The target was the type II secretion system pilot lipoprotein GspS-beta from Salinivibrio.

Target sequence: MRLVKVLLMTGLGLILSACSSTQHDQAAEAATQRADMIAQLLPMDIEGYSLVRARAQDVIIELTLLEKNAKKAPGQLFSGLERRYCEDNDIRNMLDSGISYTILVRDTRGRQVLKNAIDATGCAS

Starting minibinder: QQQQEEEEEDEEEEEEMINMFLSFMVKFDKKMIKMEKEMKELEGEDGEERERKKKKMQKKFRKQMKRDFKKFQRKYKEREEEMEEEEQ

Backbone model:
Amino acid sequence: MRLVKVLLMTGLGLILSACSSTQHDQAAEAATQRADMIAQLLPMDIEGYSLVRARAQDVIIELTLLEKNAKKAPGQLFSGLERRYCEDNDIRNMLDSGISYTILVRDTRGRQVLKNAIDATGCAS
Amino acid sequence: QQQQEEEEEDEEEEEEMINMFLSFMVKFDKKMIKMEKEMKELEGEDGEERERKKKKMQKKFRKQMKRDFKKFQRKYKEREEEMEEEEQ
């Protein structure tokens, strides 16, 4: 009796929260799958950078690059990726749904030299 | 002016290599989005069959992306070698 009532109240509360949280949980699951798939391809050596880590935290996909012998500044790499992601209709719709990328670049000493987001707000600029 | 043209050529070569990577990343993300839409269409099916189809789609996608990545790596390395030969 009391255990059944508690389960029903808990279940009803979870259902209501799940309606709002279900979209967020689906976005977080998608971000995790995406980060895991990128991670399976690493490392990627790209013109003096090396993409060495891809992990999701909630709806944010963090990509970590090491600056090795790069001639292009980290901001130029970021701006190129941001432009292409914002211009693609499918990726832009994904960003508008709440998924984002954080591009983290570290130098050879491990210092953070860039940490910028690609998200719907940045695309609207 | 000769120095400015050489700097512009160096920037174009670096931009080409970066663009190859960016194009691959865009292609990868678009394929992930397509797979996610297909998996969402399974929501009305039986839970066991849904999970089996979901797992099959992920396995097929992983194999395709590994092949695409190896092809990208080969093209990227070939272009890199071409640029080294042109410098010599």

None of these binders was made or assayed; every structure and binding outcome is a computed prediction.

## Candidate 1

Following F21T and K37R, the target was predicted to be bound better than by the starting design. In the binder's first helix, F21 had rested against target I46, whereas the smaller, polar threonine hydrogen-bonded to target E47. Binder R37, like the lysine before it, only grazed target D90. The threonine offered the more visible explanation, although the pair was never separated. Both were kept, and this design became the reference.

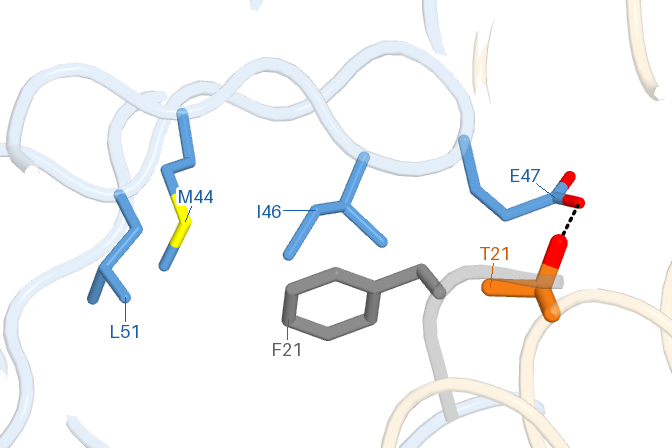
F21T beside target I46 and E47, with the old side chain gray, the new one orange and target residues blue. The close-ups each come from a single predicted structure, whose polar contacts are dashed; the text counts only contacts that most of the models share.

## Candidate 2

M25R with K30R seemed, in the model, to diminish affinity sharply. Binder M25 had lain against target L81, and arginine brought a charge to that nonpolar spot while making little contact. Binder K30 had paired with target D88 and D90 and leaned on I91; R30 kept only the D88 salt bridge. Either loss could have been costly, and neither substitution was kept.

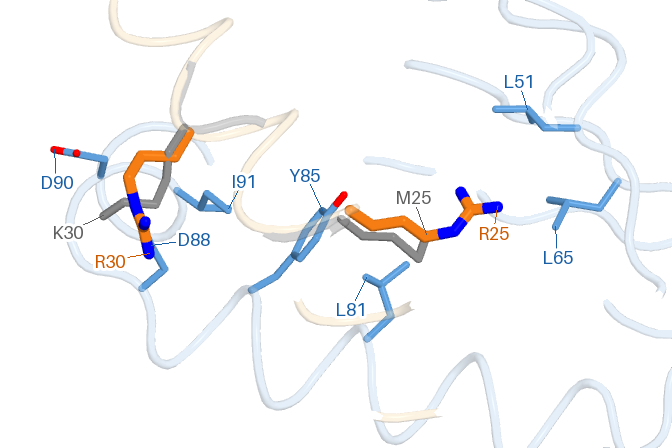
K30R and M25R, with target L81, Y85, D88, D90 and I91.

## Candidate 3

As long as N19Q and D29Q were included, the binder was expected to track the reference closely. Binder Q19 preserved the hydrogen bond to target R84. Q29 gave up the aspartate's salt bridge to target R34 and its hydrogen bond to Y85, but still bonded to Y101 and lay against the tyrosine rings, which may have compensated. The reference stood.

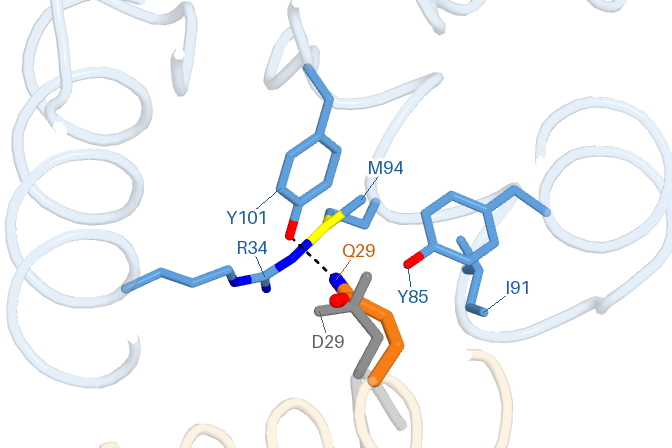
D29Q among target R34, Y85, I91 and Y101.

## Candidate 4

For I33Y with Y76H, computed binding was much lower. Binder I33 had fitted against target D90, I91 and M94, but tyrosine retained only D90, suggesting that the ring suited this largely nonpolar patch poorly. In the second helix, the shorter H76 lost the hydrogen bond and most of the contact that binder Y76 had made with target E47. The pair was dropped.

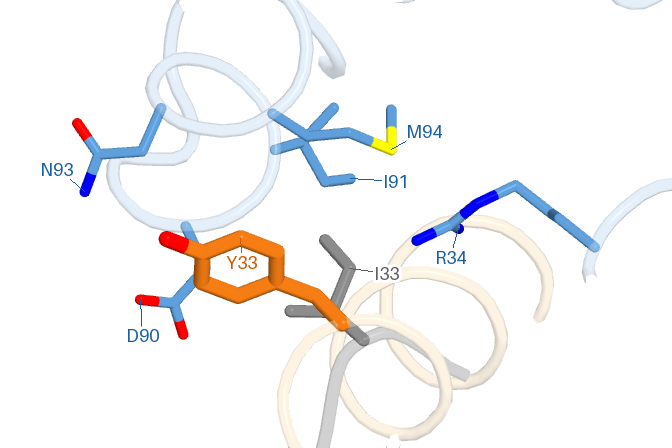
I33Y next to target D90, I91 and M94.

## Candidate 5

If I had to sum up the prediction for K30I and K40N in a word, it'd be worse, and by a wide margin. Binder I30 still touched target D88 and I91 but could form no salt bridge with D88 or D90. Binder K40 had only skimmed target Q26, so its replacement removed little contact. I suspected the missing charge at position 30. The reference was unchanged.

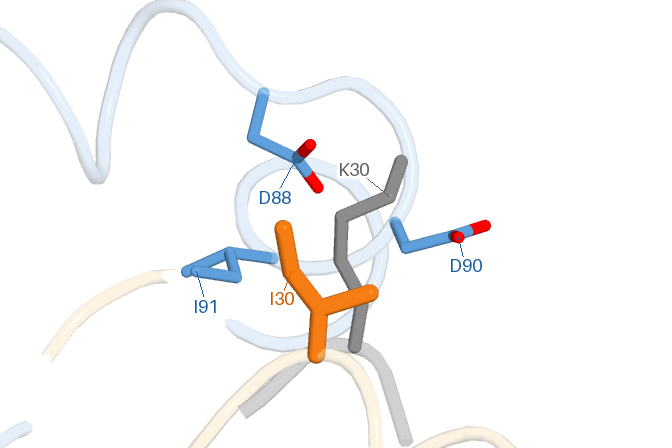
K30I facing target D88, D90 and I91.

## Candidate 6

With T21F and D29N in place, predicted binding fell steeply. The restored binder phenylalanine met target I46 and L77 but could not hydrogen-bond to E47. Binder N29 kept the bonds to target Y85 and Y101 and lost the salt bridge to R34. Since candidate 3 had tolerated losing that bridge, T21F looked the likelier cause. Neither was retained.

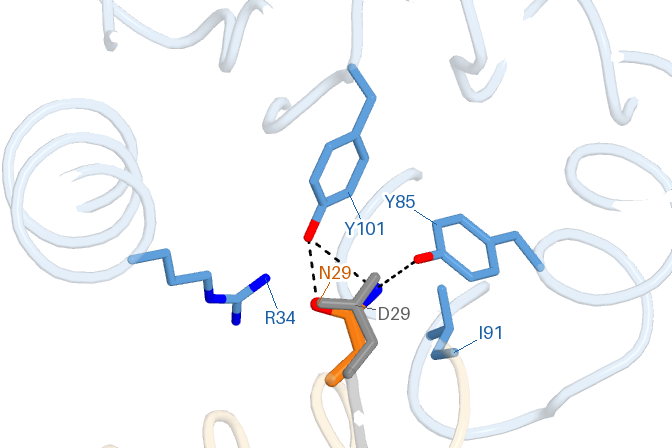
D29N with target R34, Y85, I91 and Y101.

## Candidate 7

Following Q58F and F61E, both in the second helix, the target was predicted to be bound far worse than by the reference. Binder F58 found new contacts with target D36, M37 and Q40, but E61 largely withdrew from M37, which F61 had covered. A carboxylate is a poor partner for methionine, and the new ring apparently could not make up for it. Both were discarded.

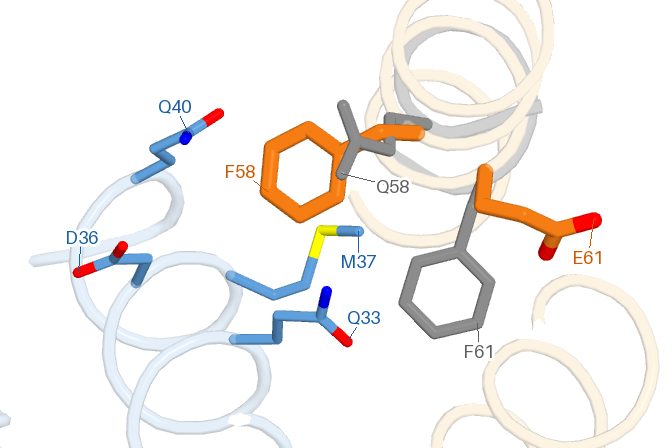
Q58F and F61E near target D36, M37 and Q40.

## Candidate 8

L22D with Q73D appeared to diminish predicted affinity severely. Binder L22 had sat against target G80, L81 and R84, while Q73 had lain at the margin of target D45. The new complex could not be placed with confidence, so it offered no contacts to interpret. Burying a charge near target L81, or bringing one acid close to another, could have been responsible. The reference remained.

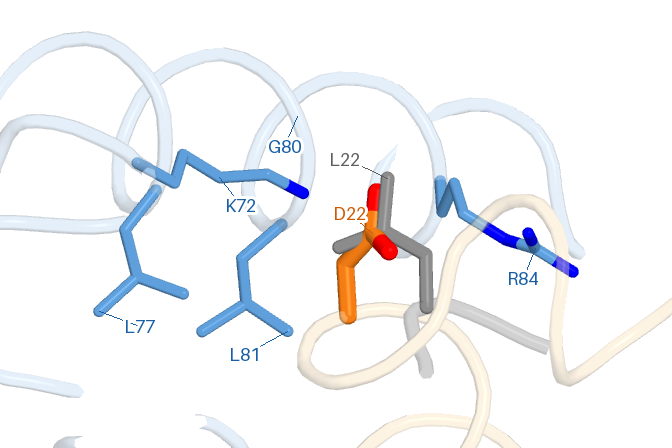
L22D with target L77, G80, L81 and R84.

## Candidate 9

With L22N and S23E included, the binder was expected to perform much like the reference. Binder N22 still reached target L81 and R84, while E23 lost the serine's hydrogen bond to R84 and formed no salt bridge in its place. Position 22 thus appeared to accept a neutral polar group, and the serine's bond looked dispensable. Neither substitution was carried forward.

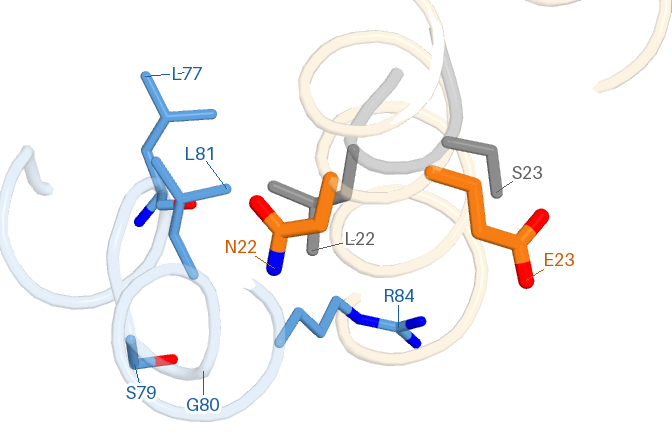
L22N and S23E beside target G80, L81 and R84.

## Candidate 10

For L22F with M35N, modelled binding was steady. Binder F22 kept the leucine's contacts and extended to target L77, while N35 let go of target M37. A gain and a loss may have cancelled, or both may have mattered little. Either way, there seemed to be room for a ring at position 22. The reference was retained.

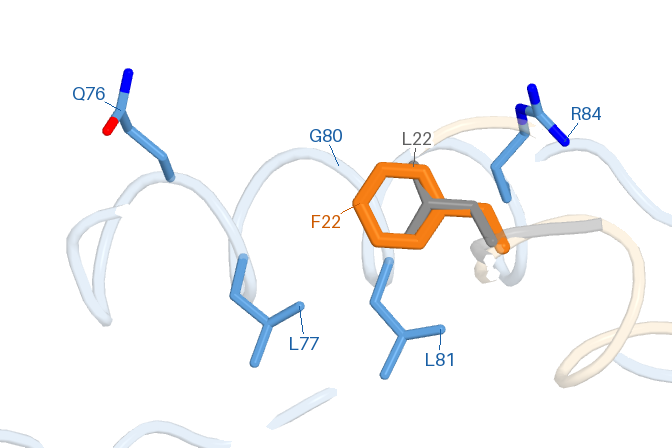
L22F against target L77, G80, L81 and R84.

## Candidate 11

My one word for the prediction on E45L and F69L would be better. Binder position 45, in a loop, had no lasting target contact before or after. Binder L69 rested on target M44, as the phenylalanine had. Elsewhere, binder L22, F24 and F28 gained contacts with target L77, I46 and I38, respectively, while hydrogen bonds to E47 were lost. The smaller leucine may have let the helices settle differently, though neither substitution was isolated. This became the reference.

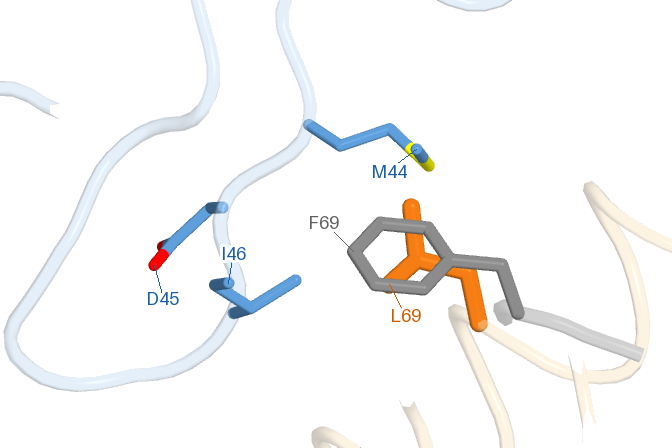
F69L beside target M44, D45 and I46.

## Candidate 12

With S23V and I33E in place, predicted binding fell drastically, and no reliable arrangement of the complex emerged. Valine could not reproduce binder S23's hydrogen bond to target R84, but candidate 9 had managed without it. I33E looked more suspect, since it put an acid where the binder had met target I91, M94 and the already negative D90. Both were set aside.

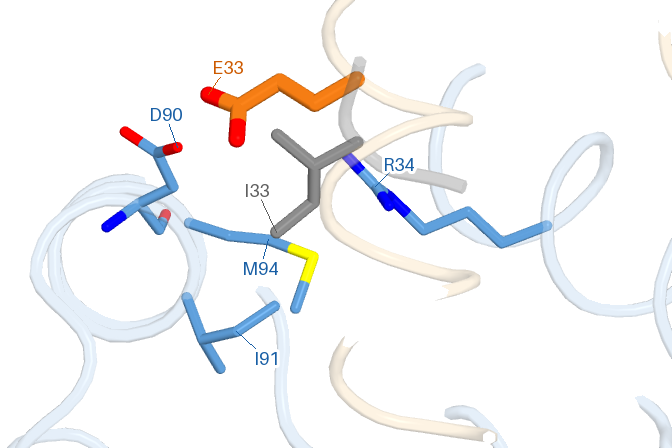
I33E with target D90, I91 and M94.

## Candidate 13

Following E36H and Q73R, the target was expected to be bound much more weakly than by the reference. Binder H36 traded the salt bridge with target R34 for contacts with A30 and Q33. Binder R73 lost the glutamine's hydrogen bond to the target D45 backbone and only brushed L41, P43 and M44. The whole binder also shifted, making blame hard to assign. The reference stayed.

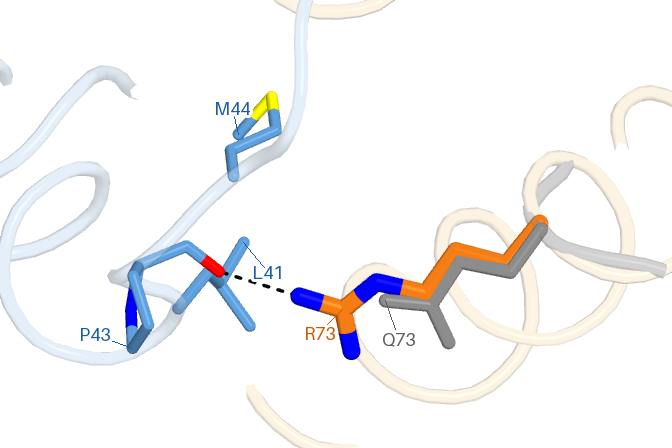
Q73R near target L41, P43 and M44, with the old binder laid onto the new pose.

## Candidate 14

I18L with M32L seemed to enhance predicted affinity. Binder I18 had touched target Q76, and leucine reached K72 and L77 as well. Binder L32 added target I38 to the methionine's contacts with R34 and M37. Binder E11 and E14 also engaged the target loop around K71 and K72. Both substitutions remained hydrophobic, so a better fit of shape was the plausible gain, whichever contributed more. This became the reference.

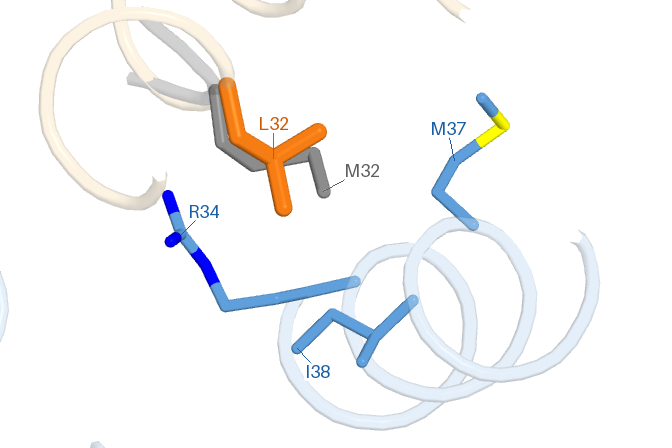
M32L against target R34, M37 and I38.

## Candidate 15

As long as D29Q and L69Y were included, the binder was predicted to underperform the reference badly. Binder Q29 again lost the bridge to target R34 and the bond to Y85. Y69 stayed on target M44 and added a hydrogen bond to the D45 backbone, but binder E11 and T21 lost their bonds to the backbone of target K72 and I46. Given D29Q's earlier tolerance, the tyrosine was the stronger suspect. Neither was kept.

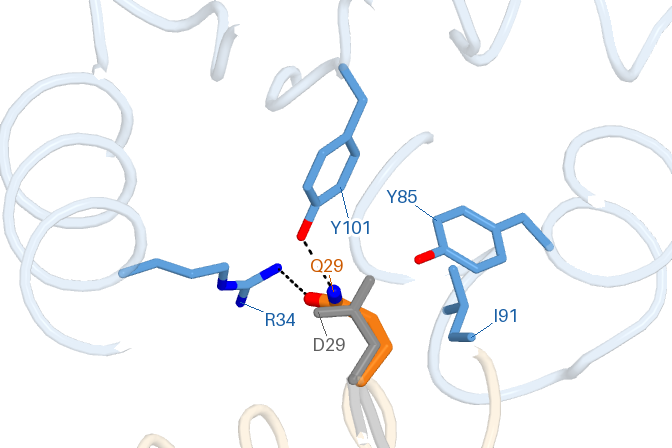
D29Q beside target R34, Y85, I91 and Y101.

## Candidate 16

For K30Y with Q73R, predicted binding was far lower. Binder Y30 merely lay against target D90, forfeiting the lysine's salt bridges. This time binder R73 kept the bond to the target D45 backbone and paired with E47, although binder T21 lost its backbone bonds to that loop. Every replacement of K30 had now accompanied a steep predicted loss, which pointed to the lysine without isolating it. The reference held.

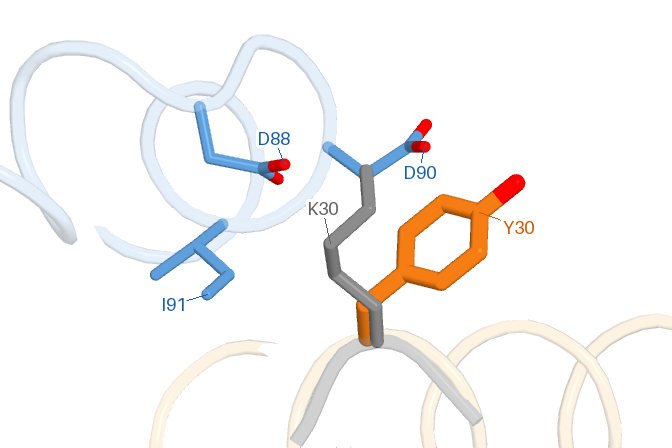
K30Y facing target D88, D90 and I91.

## Candidate 17

Put in a word, the prediction for T21F and D29Q was worse, and substantially so. Binder T21 had been hydrogen-bonding to the backbone of target I46 and E47; phenylalanine offered only nonpolar contact with I46 and L77. Binder Q29 again lacked the bridge to target R34. The echo of candidate 6 suggested that this loop favored a small hydrogen-bonding partner. Both were dropped.

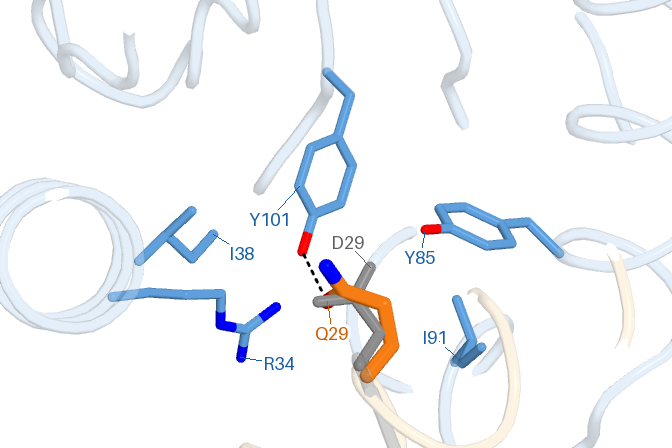
D29Q with target R34, I38, Y85 and Y101.

## Candidate 18

With D29Q and Q64E in place, computed binding stayed level. Binder position 64 had no persistent target contact in either form, and Q29 lay against target Y85, I91 and Y101, keeping the Y101 hydrogen bond. This came close to isolating D29Q, and implied that the losses in candidates 15 and 17 owed more to L69Y and T21F. The reference was not replaced.

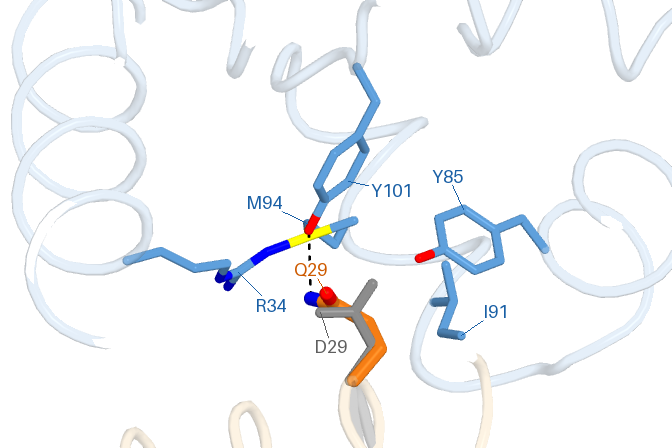
D29Q among target Y85, I91, M94 and Y101.

## Candidate 19

Following Q58K and L69Y, the target was predicted to be bound far less well than by the reference. Binder K58 touched target M37 as the glutamine had. Y69 again bonded to the target D45 backbone, and again binder E11 and T21 lost backbone hydrogen bonds. The tyrosine may have won its own bond at the expense of the binder's seating elsewhere. Neither substitution was kept.

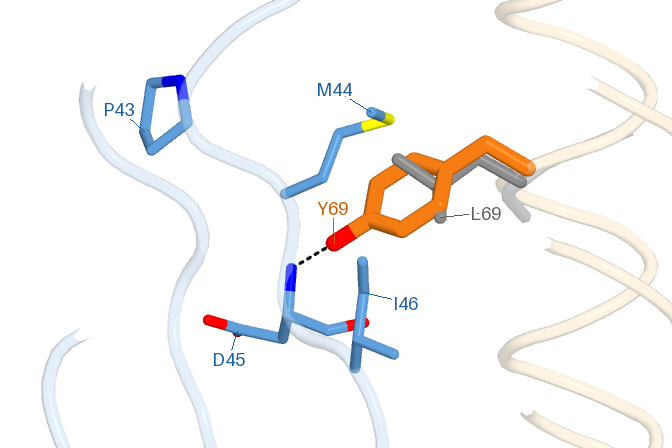
L69Y beside target M44, D45 and I46.

## What the target favored

The best design was candidate 14, carrying I18L, F21T, M32L, K37R, E45L and F69L. It was predicted to bind far better than the starting design, with a confidently modelled interface.

Final sequence: QQQQEEEEEDEEEEEEMLNMTLSFMVKFDKKLIKMEREMKELEGLDGEERERKKKKMQKKFRKQMKRDLKKFQRKYKEREEEMEEEEQ

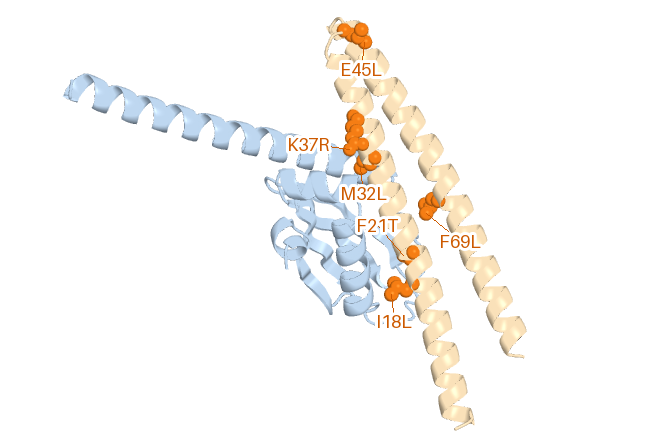
The whole final complex, with the target pale blue, the binder pale orange and side chains that differ from the start as orange spheres.

The predictions favored a largely hydrophobic face on the first helix. Binder L18, L22 and M25 covered the region around target L77 and L81, F28 and L32 lay against I38 and its neighbors, and I33 met I91. Leucine at 18 and 32 improved predicted binding as a pair, while position 22 also accepted asparagine or phenylalanine. From the second helix, binder F61 covered target M37 and L69 covered M44.

Around that face, the models favored specific polar partners: threonine at binder position 21 for the target I46 and E47 backbone, and lysine at 30 for target D88 and D90. Binder E36 paired with target R34, Q73 bonded to the D45 backbone, and Y76 lay against E47. Position 29 accepted aspartate or glutamine, each bonding to target Y101.

The predictions argued against acids at binder positions 22, 33, 61 and 73, arginine at 25 or 73, phenylalanine at 21, tyrosine at 33 or 69, and replacing K30. Because substitutions always came in pairs, the firmest warnings were those that recurred with different partners, at positions 21, 30, 33, 69 and 73.